The starting design is a 124-residue nanobody set against a DUF4357 domain-containing protein from Pseudomonadota, of which the target sequence may be a single domain. The nanobody rests mainly on its CDR3 loop, which lies across a helix and a neighbouring strand of the target. Every structure and every effect on binding described here is a computer prediction, with no measurement behind it.

Target sequence: MKKQSILHCDIKGLKARGYLVPNGFLVLKGSEAVHAERPSVKKWPWPRNMRQKLLEDGALIDKDVRLEFTEDVEFSSPSAAAAVIHGGHTNGLTAWKDWKGKTLKDMGSV

Starting nanobody: QVQLQESGGGLVQAGGSLKLSCTASGLTDDIIALGWFRQIARKKREFVASISRSRGRTNYLDSVKGRFIISRDDAKNTLYLQMNSLKPEDTAVYYCAAAWFRRKRNSESQYAYWGQGTQVTVSS

Co-folded model of the target and the binder:
Amino acid sequence: MKKQSILHCDIKGLKARGYLVPNGFLVLKGSEAVHAERPSVKKWPWPRNMRQKLLEDGALIDKDVRLEFTEDVEFSSPSAAAAVIHGGHTNGLTAWKDWKGKTLKDMGSV
Amino acid sequence: QVQLQESGGGLVQAGGSLKLSCTASGLTDDIIALGWFRQIARKKREFVASISRSRGRTNYLDSVKGRFIISRDDAKNTLYLQMNSLKPEDTAVYYCAAAWFRRKRNSESQYAYWGQGTQVTVSS
Repeated sequence: MKKQSILHCDIKGLKARGYLVPNGFLVLKGSEAVHAERPSVKKWPWPRNMRQKLLEDGALIDKDVRLEFTEDVEFSSPSAAAAVIHGGHTNGLTAWKDWKGKTLKDMGSV
Repeated sequence: QVQLQESGGGLVQAGGSLKLSCTASGLTDDIIALGWFRQIARKKREFVASISRSRGRTNYLDSVKGRFIISRDDAKNTLYLQMNSLKPEDTAVYYCAAAWFRRKRNSESQYAYWGQGTQVTVSS
């Protein structure tokens, strides 16, 4: 497979980078995630639980005001990756954008 | 809710074969891989085999490679471990597990959901 376009997920001044892989989404080393979880994790706790497993694994580390990926990590979908970065349930089709701001939703209709 | 349940363990003579099953319920699209771990008495739980959901790529512990075959039946939501040429050293509790993410090396910490385990005993 040829190298895919790098996509960006920006939230609260934090930057994450990744790209689509077959049946998944790869988040690149050095990508940042918000420190605090969203209130939605009370109803849908899976993003908090996934973040906790990543911290236990060492693939994600606590940098005080943000979390940071220590290596490339593959997730099953753009939404799973975005949920980790945003700290809660997130639509990956709108959260991941190319450098011109075009979302995965915009690209998928091509 | 993801639930995993192993079956098919038991007593078998050295050189024999056994097939483990793991029935999964509540699997969500965020599960990227399924695998087997084992715990030999008084030792840490060790990776045995994994299979990815995307391309069916498999990975094995070196000492079981060529003897054990991991597979899955997506229609039945069942993971299998065919264990051939069993040795007394394979005696352990075998656990089925499901992972949310992958990185280069296999580790227990990548797996979010675990079954209760099934005992395999290989007699000489």

Residues are numbered sequentially along each chain, not by an antibody scheme. In CDR3, W100 lies against the target's N49, M50 and K53, while F101 sits between the helix (K53, L54, D57) and the strand (V73, F75). The binder's R102 meets target E74 through a backbone hydrogen bond and a salt bridge, and its R103 forms salt bridges with D57 and E71. From CDR1, D29 and I32 reach the target stretch from E74 to S76, and CDR2 touches P22 and N23. Each round makes one or more swaps in the nanobody and is compared with the current lead, initially this design.

Round 1 tries S109W, and the variant ranks far lower. The CDR3 serine lies against the target's D57 and hydrogen-bonds to it, whereas with tryptophan the complex cannot be placed reliably. The large ring probably lacks room beside the helix, and it removes a hydroxyl well suited to an aspartate.

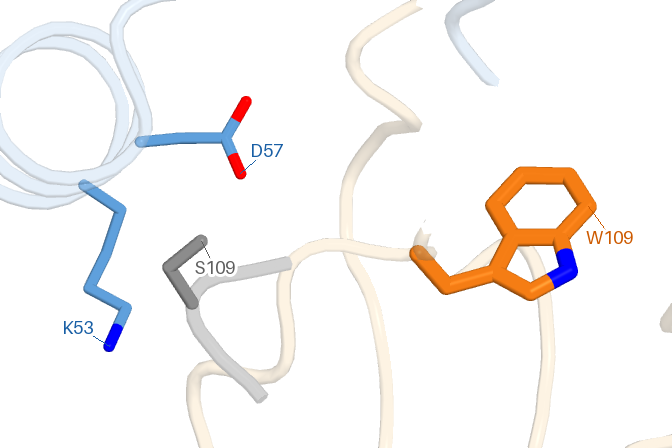
S109W overlaid on the earlier pose near target K53 and D57, with the old side chain in gray, the new one in orange and target residues in blue. Here and below, any dashes link polar atoms that lie close in one sampled model; only those that persist from model to model count as bonds in the text.

In round 2, S107N leaves the ranking essentially unchanged. This CDR3 serine also hydrogen-bonds to target D57, which the asparagine only grazes, while the binder's S54 gains a hydrogen bond to target N23. Either the lost bond matters little or the new one offsets it. The swap is not kept.

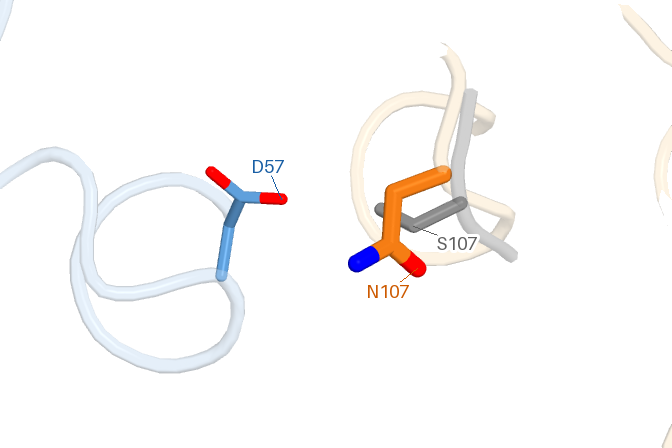
S107N beside target D57.

Round 3 combines W100R+R103N, which is expected to reduce affinity sharply. No dependable pose emerges. One swap takes an aromatic face off the target helix and brings positive charge near its K53; the other removes the charge that pairs with its D57 and E71. Either could be responsible.

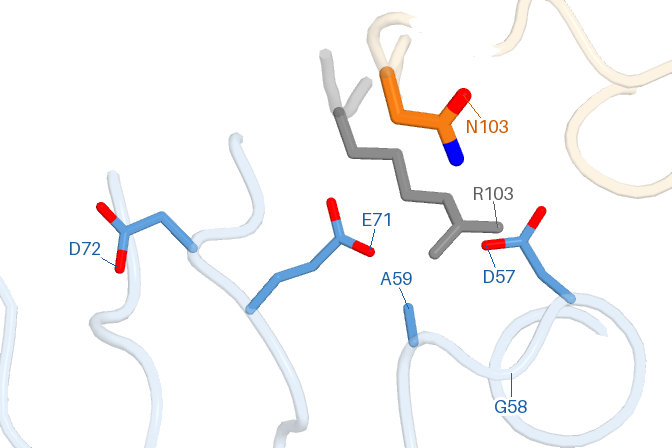
R103N overlaid on the earlier pose, with target D57, A59 and E71.

With R55G in round 4, the modelled interface improves. The CDR2 arginine rests on target P22, and the glycine makes no lasting contact. The binder's S54 gains its hydrogen bond to N23, although the same bond came without benefit in round 2. Glycine may let the loop settle more comfortably, a plausible gain when the long charged side chain had no salt bridge to the target. This variant becomes the current lead.

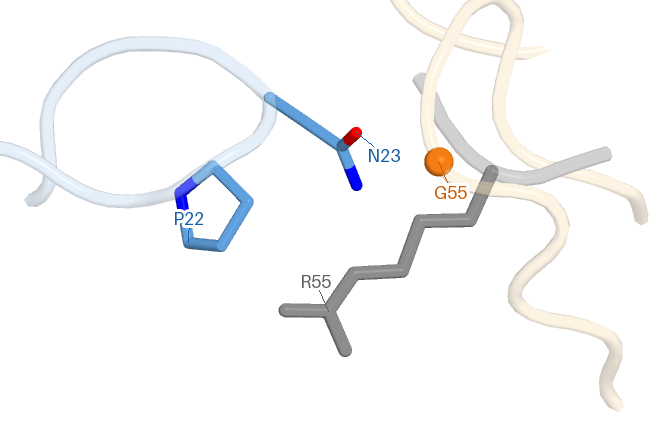
R55G beside target P22 and N23.

Round 5 makes the CDR1 swap I32L and ranks much lower. Leucine covers the same target residues as isoleucine, E74, F75 and S76, and the binder's R103 even adds contact with A59. The contacts do not explain the drop, but it warns against assuming that two isomers are interchangeable.

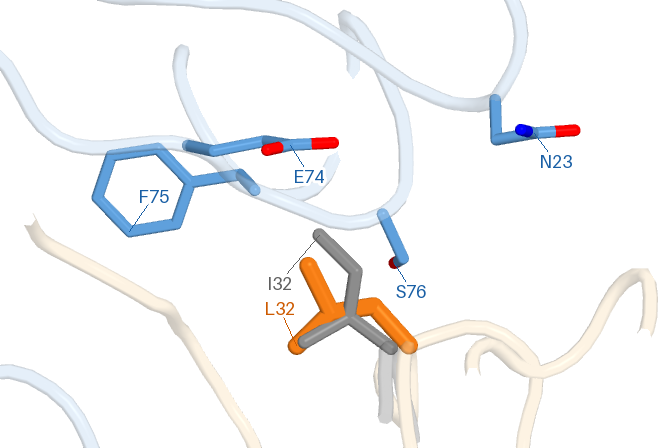
I32L against target E74, F75 and S76.

Y111F, in round 6, is expected neither to help nor to hurt appreciably. In the current lead this CDR3 tyrosine only brushes target K53, and the phenylalanine hydrogen-bonds to it through the backbone. Elsewhere, the bonds from binder S54 to N23 and from binder R103 to the D57 backbone disappear. The tyrosine hydroxyl seems dispensable, but the current lead stands.

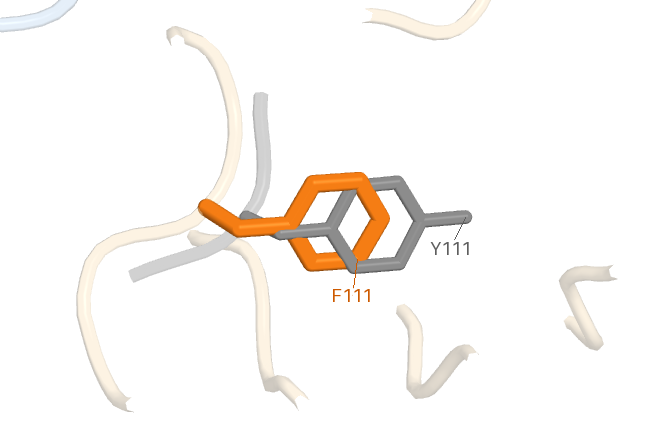
Y111F, with no target residue near enough to be drawn.

Round 7 introduces S52R in CDR2, and the modelled interface deteriorates. The serine has no regular partner on the target, while the arginine forms a salt bridge with E74. However, the binder's own R57 loses its salt bridge to that glutamate. The new arginine appears to displace an existing partner, adding bulk and charge without a net gain in pairing.

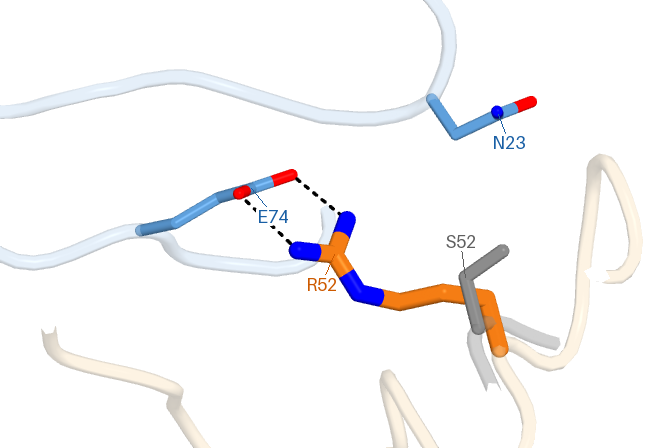
S52R near target N23 and E74.

The pair D30E+Y111K in round 8 ranks far below the current lead, and its placement on the target is uncertain. In CDR1, D30 lies against target W46 and hydrogen-bonds to it, a geometry the longer glutamate may not reproduce. The lysine, meanwhile, replaces an aromatic ring with positive charge close to the target's K53. The two effects cannot be separated.

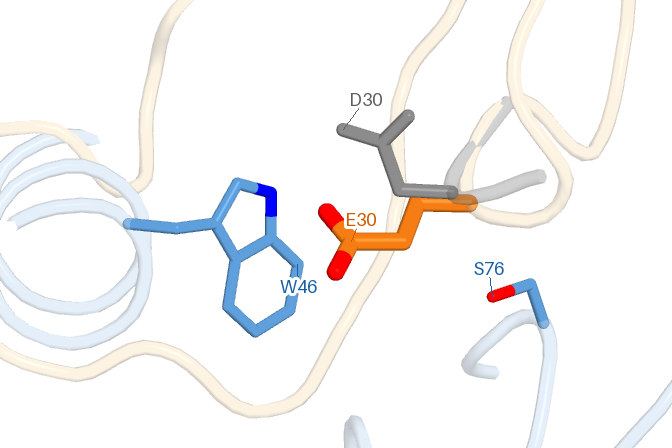
D30E overlaid on the earlier pose, with target W46 and S76.

Round 9 tests D29E, with no real change in expected affinity. Both residues hydrogen-bond to target S76 through the backbone, so the extra side-chain length plausibly makes little difference at this CDR1 position. Aspartate stays.

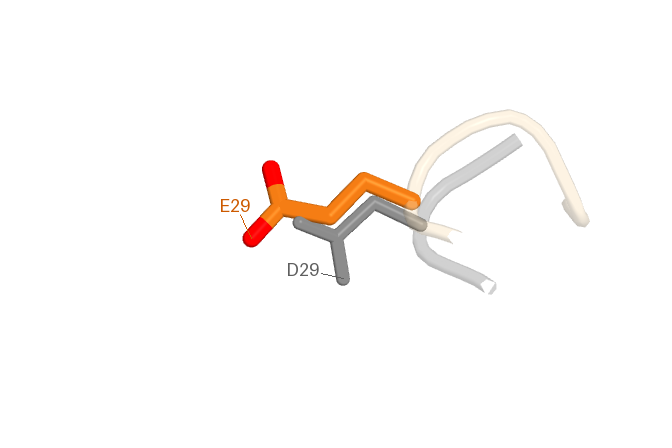
D29E, with no target residue within drawing range.

In round 10, R102I is expected to hurt. The backbone-to-backbone hydrogen bond between this CDR3 position and target E74 survives, and the binder's D30 gains contact with M50, so no lost contact accounts for the result. Arginine may still offer a favourable charge near E74, even though its salt bridge from the starting design is absent in the current lead.

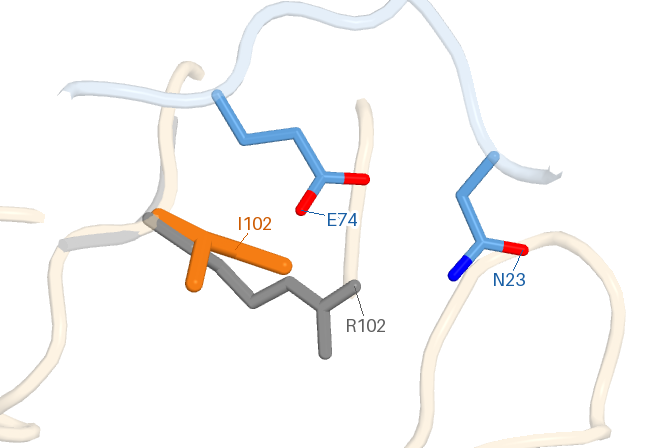
R102I near target N23 and E74.

Round 11 puts asparagine at the same position, R102N, and ranks far lower, with no trustworthy pose. Like isoleucine, asparagine lacks the positive charge. It is also less inclined to adopt an extended backbone, which could weaken the pairing with the target strand at E74 and explain the larger loss.

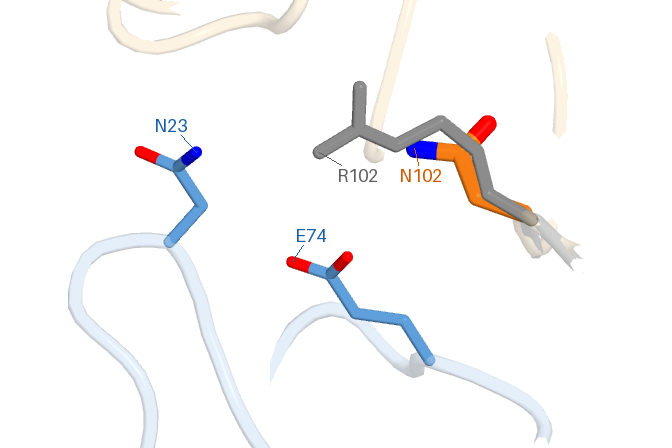
R102N near target N23 and E74.

S54F+F101N, in round 12, is expected to reduce affinity greatly. The model finds no convincing arrangement for the complex. In the current lead, the binder's F101 nestles among target M50, L54, V73 and F75, a hydrophobic setting ill suited to a small polar amide. That is a likely cause, but S54F also removes the hydroxyl of a residue hydrogen-bonded to N23 and adds a bulky ring, so the blame may be shared.

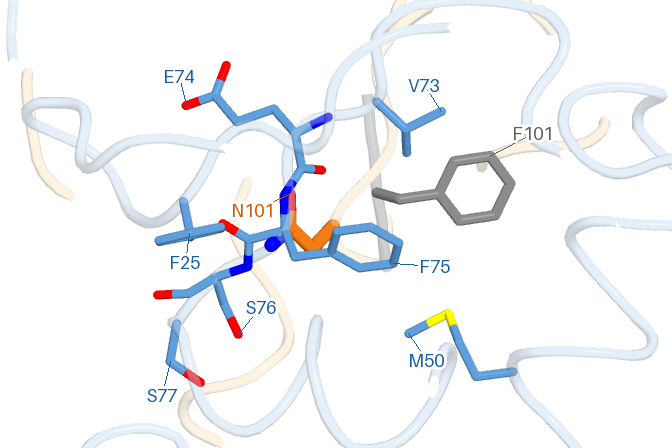
F101N overlaid on the earlier pose, with target M50, V73 and F75.

Round 13 pairs I32Y+F101M, and the modelled interface deteriorates severely, leaving the pose unresolved. Methionine is hydrophobic but lacks the flat, rigid ring that phenylalanine sets between the target's helix and strand. Tyrosine at the same time enlarges the side chain lying over target E74 to S76. This variant alone cannot show which change matters.

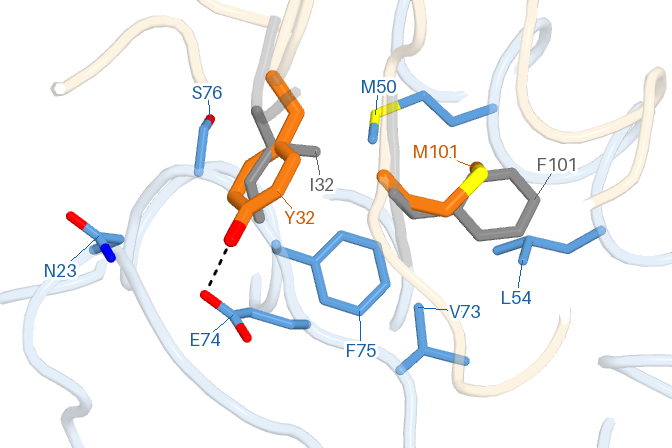
I32Y+F101M among target M50, L54, V73, E74, F75 and S76.

F101W, the single swap of round 14, ranks lower. Tryptophan touches the same target residues as phenylalanine, including M50, L54, V73 and F75. With no new partner to show for its extra size, the larger ring probably fits this hollow less well.

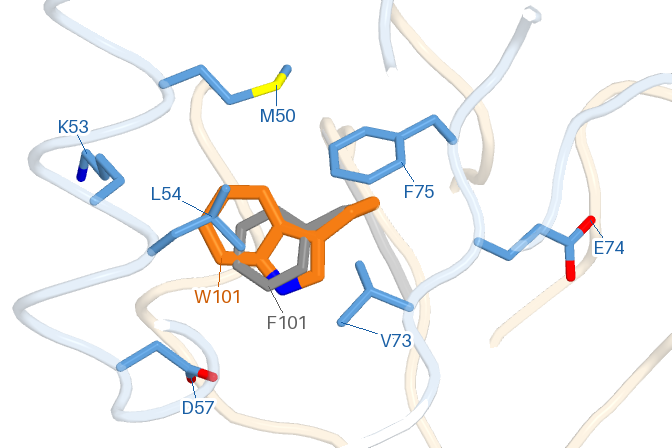
F101W among target M50, K53, L54, V73 and F75.

In round 15, R103W is expected to hurt badly, and no reliable pose remains. The arginine forms salt bridges with target D57 and E71 and hydrogen-bonds to the D57 backbone. Tryptophan supplies bulk but cannot balance those acidic groups. Together with round 3, this suggests that the site needs a long, positively charged side chain.

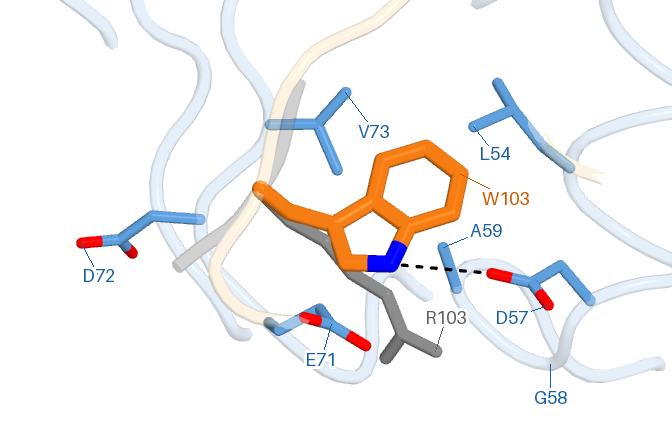
R103W among target D57, A59, E71 and V73.

Round 16 brings D30N, which is expected to enhance affinity. The aspartate's hydrogen bond and packing with target W46 give way to contact between the asparagine and M50. A neutral amide of nearly the same size may be easier to accommodate than a carboxylate beside these largely nonpolar helix residues. The swap joins R55G in the current lead.

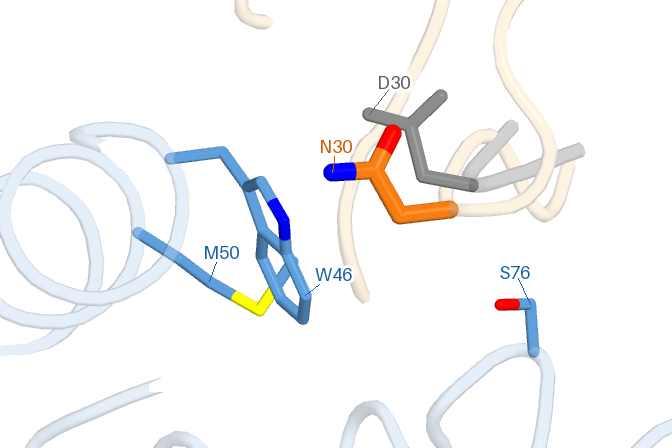
D30N near target W46, M50 and S76.

Round 17 applies T28N+I32Y in CDR1, and the variant ranks higher. T28 has no persistent target contact, whereas N28 lies against W46. Y32 keeps the packing on target E74, F75 and S76 and adds a hydrogen bond to E74, which the isoleucine side chain cannot make. The binder's N30 moves from M50 to W46 and gains a backbone hydrogen bond to S76, and W100 also reaches W46. Against these gains, target D57 loses its contact with F101 and its hydrogen bond to S109.

Neither swap is tested alone, so the credit belongs to the pair, and both are carried forward. Since tyrosine is accommodated here, F101M becomes the likelier culprit in round 13, although the surrounding sequence differs.

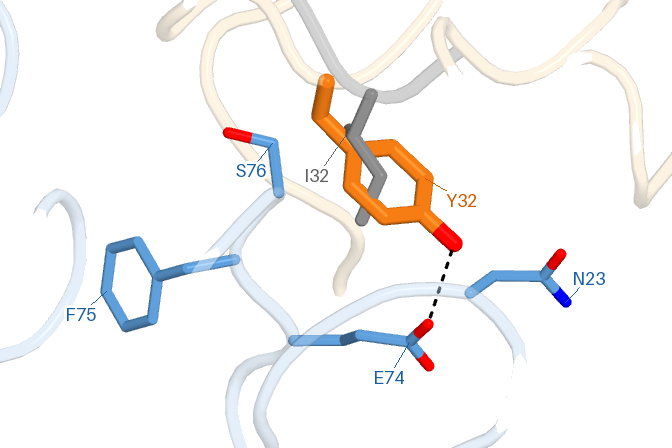
I32Y against target E74, F75 and S76.

Round 18 repeats R102I on the updated current lead, and it again ranks lower. Isoleucine retains the backbone hydrogen bond to target E74 and now also packs against that residue. Nonpolar contact with a glutamate seems a poor substitute for a nearby positive charge, and the arginine stays.

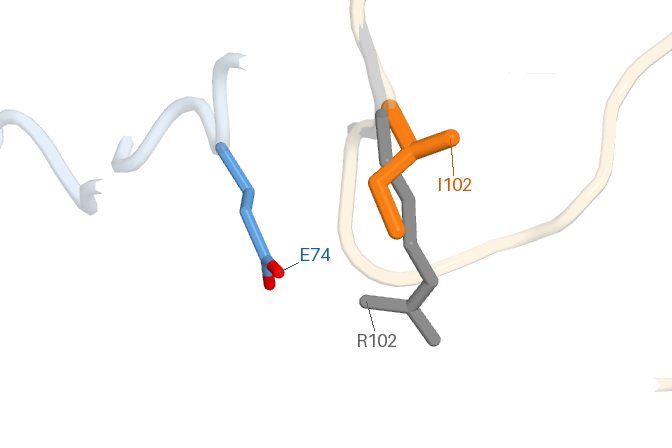
R102I beside target E74.

The best design overall is the one from round 17, carrying T28N+D30N+I32Y+R55G. It ranks far higher than the start, and its interface is predicted with confidence.

Final nanobody: QVQLQESGGGLVQAGGSLKLSCTASGLNDNIYALGWFRQIARKKREFVASISRSGGRTNYLDSVKGRFIISRDDAKNTLYLQMNSLKPEDTAVYYCAAAWFRRKRNSESQYAYWGQGTQVTVSS

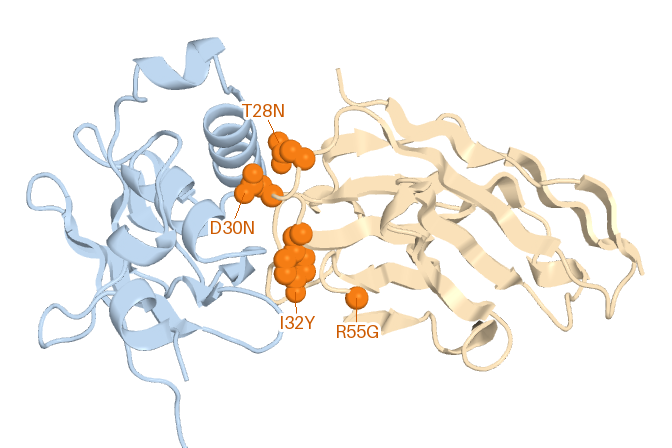
The whole final complex, with the target in pale blue, the binder in pale orange and the side chains that differ from the start as orange spheres.

For this target, the predictions favor a binder anchored through CDR3. Position 101 prefers phenylalanine against target L54, V73 and F75, and position 103 prefers arginine between D57 and E71. Position 102 pairs its backbone with target E74 and fares best as arginine. W100 covers the helix at W46, N49 and M50, though it is never varied alone.

Around this core, the predictions favor neutral, polar CDR1 residues: asparagine at 30 and, as a pair, asparagine at 28 with tyrosine at 32, which together engage target W46 and E74 to S76. In CDR2 they favor glycine at 55, with S54 left to meet target N23 and R57 to meet E74. Conservative swaps at binder positions 29, 107 and 111 make little difference. The changes to avoid are tryptophan at 101, 103 or 109, leucine at 32, isoleucine or asparagine at 102, and an arginine at 52 that competes for the target's already paired E74.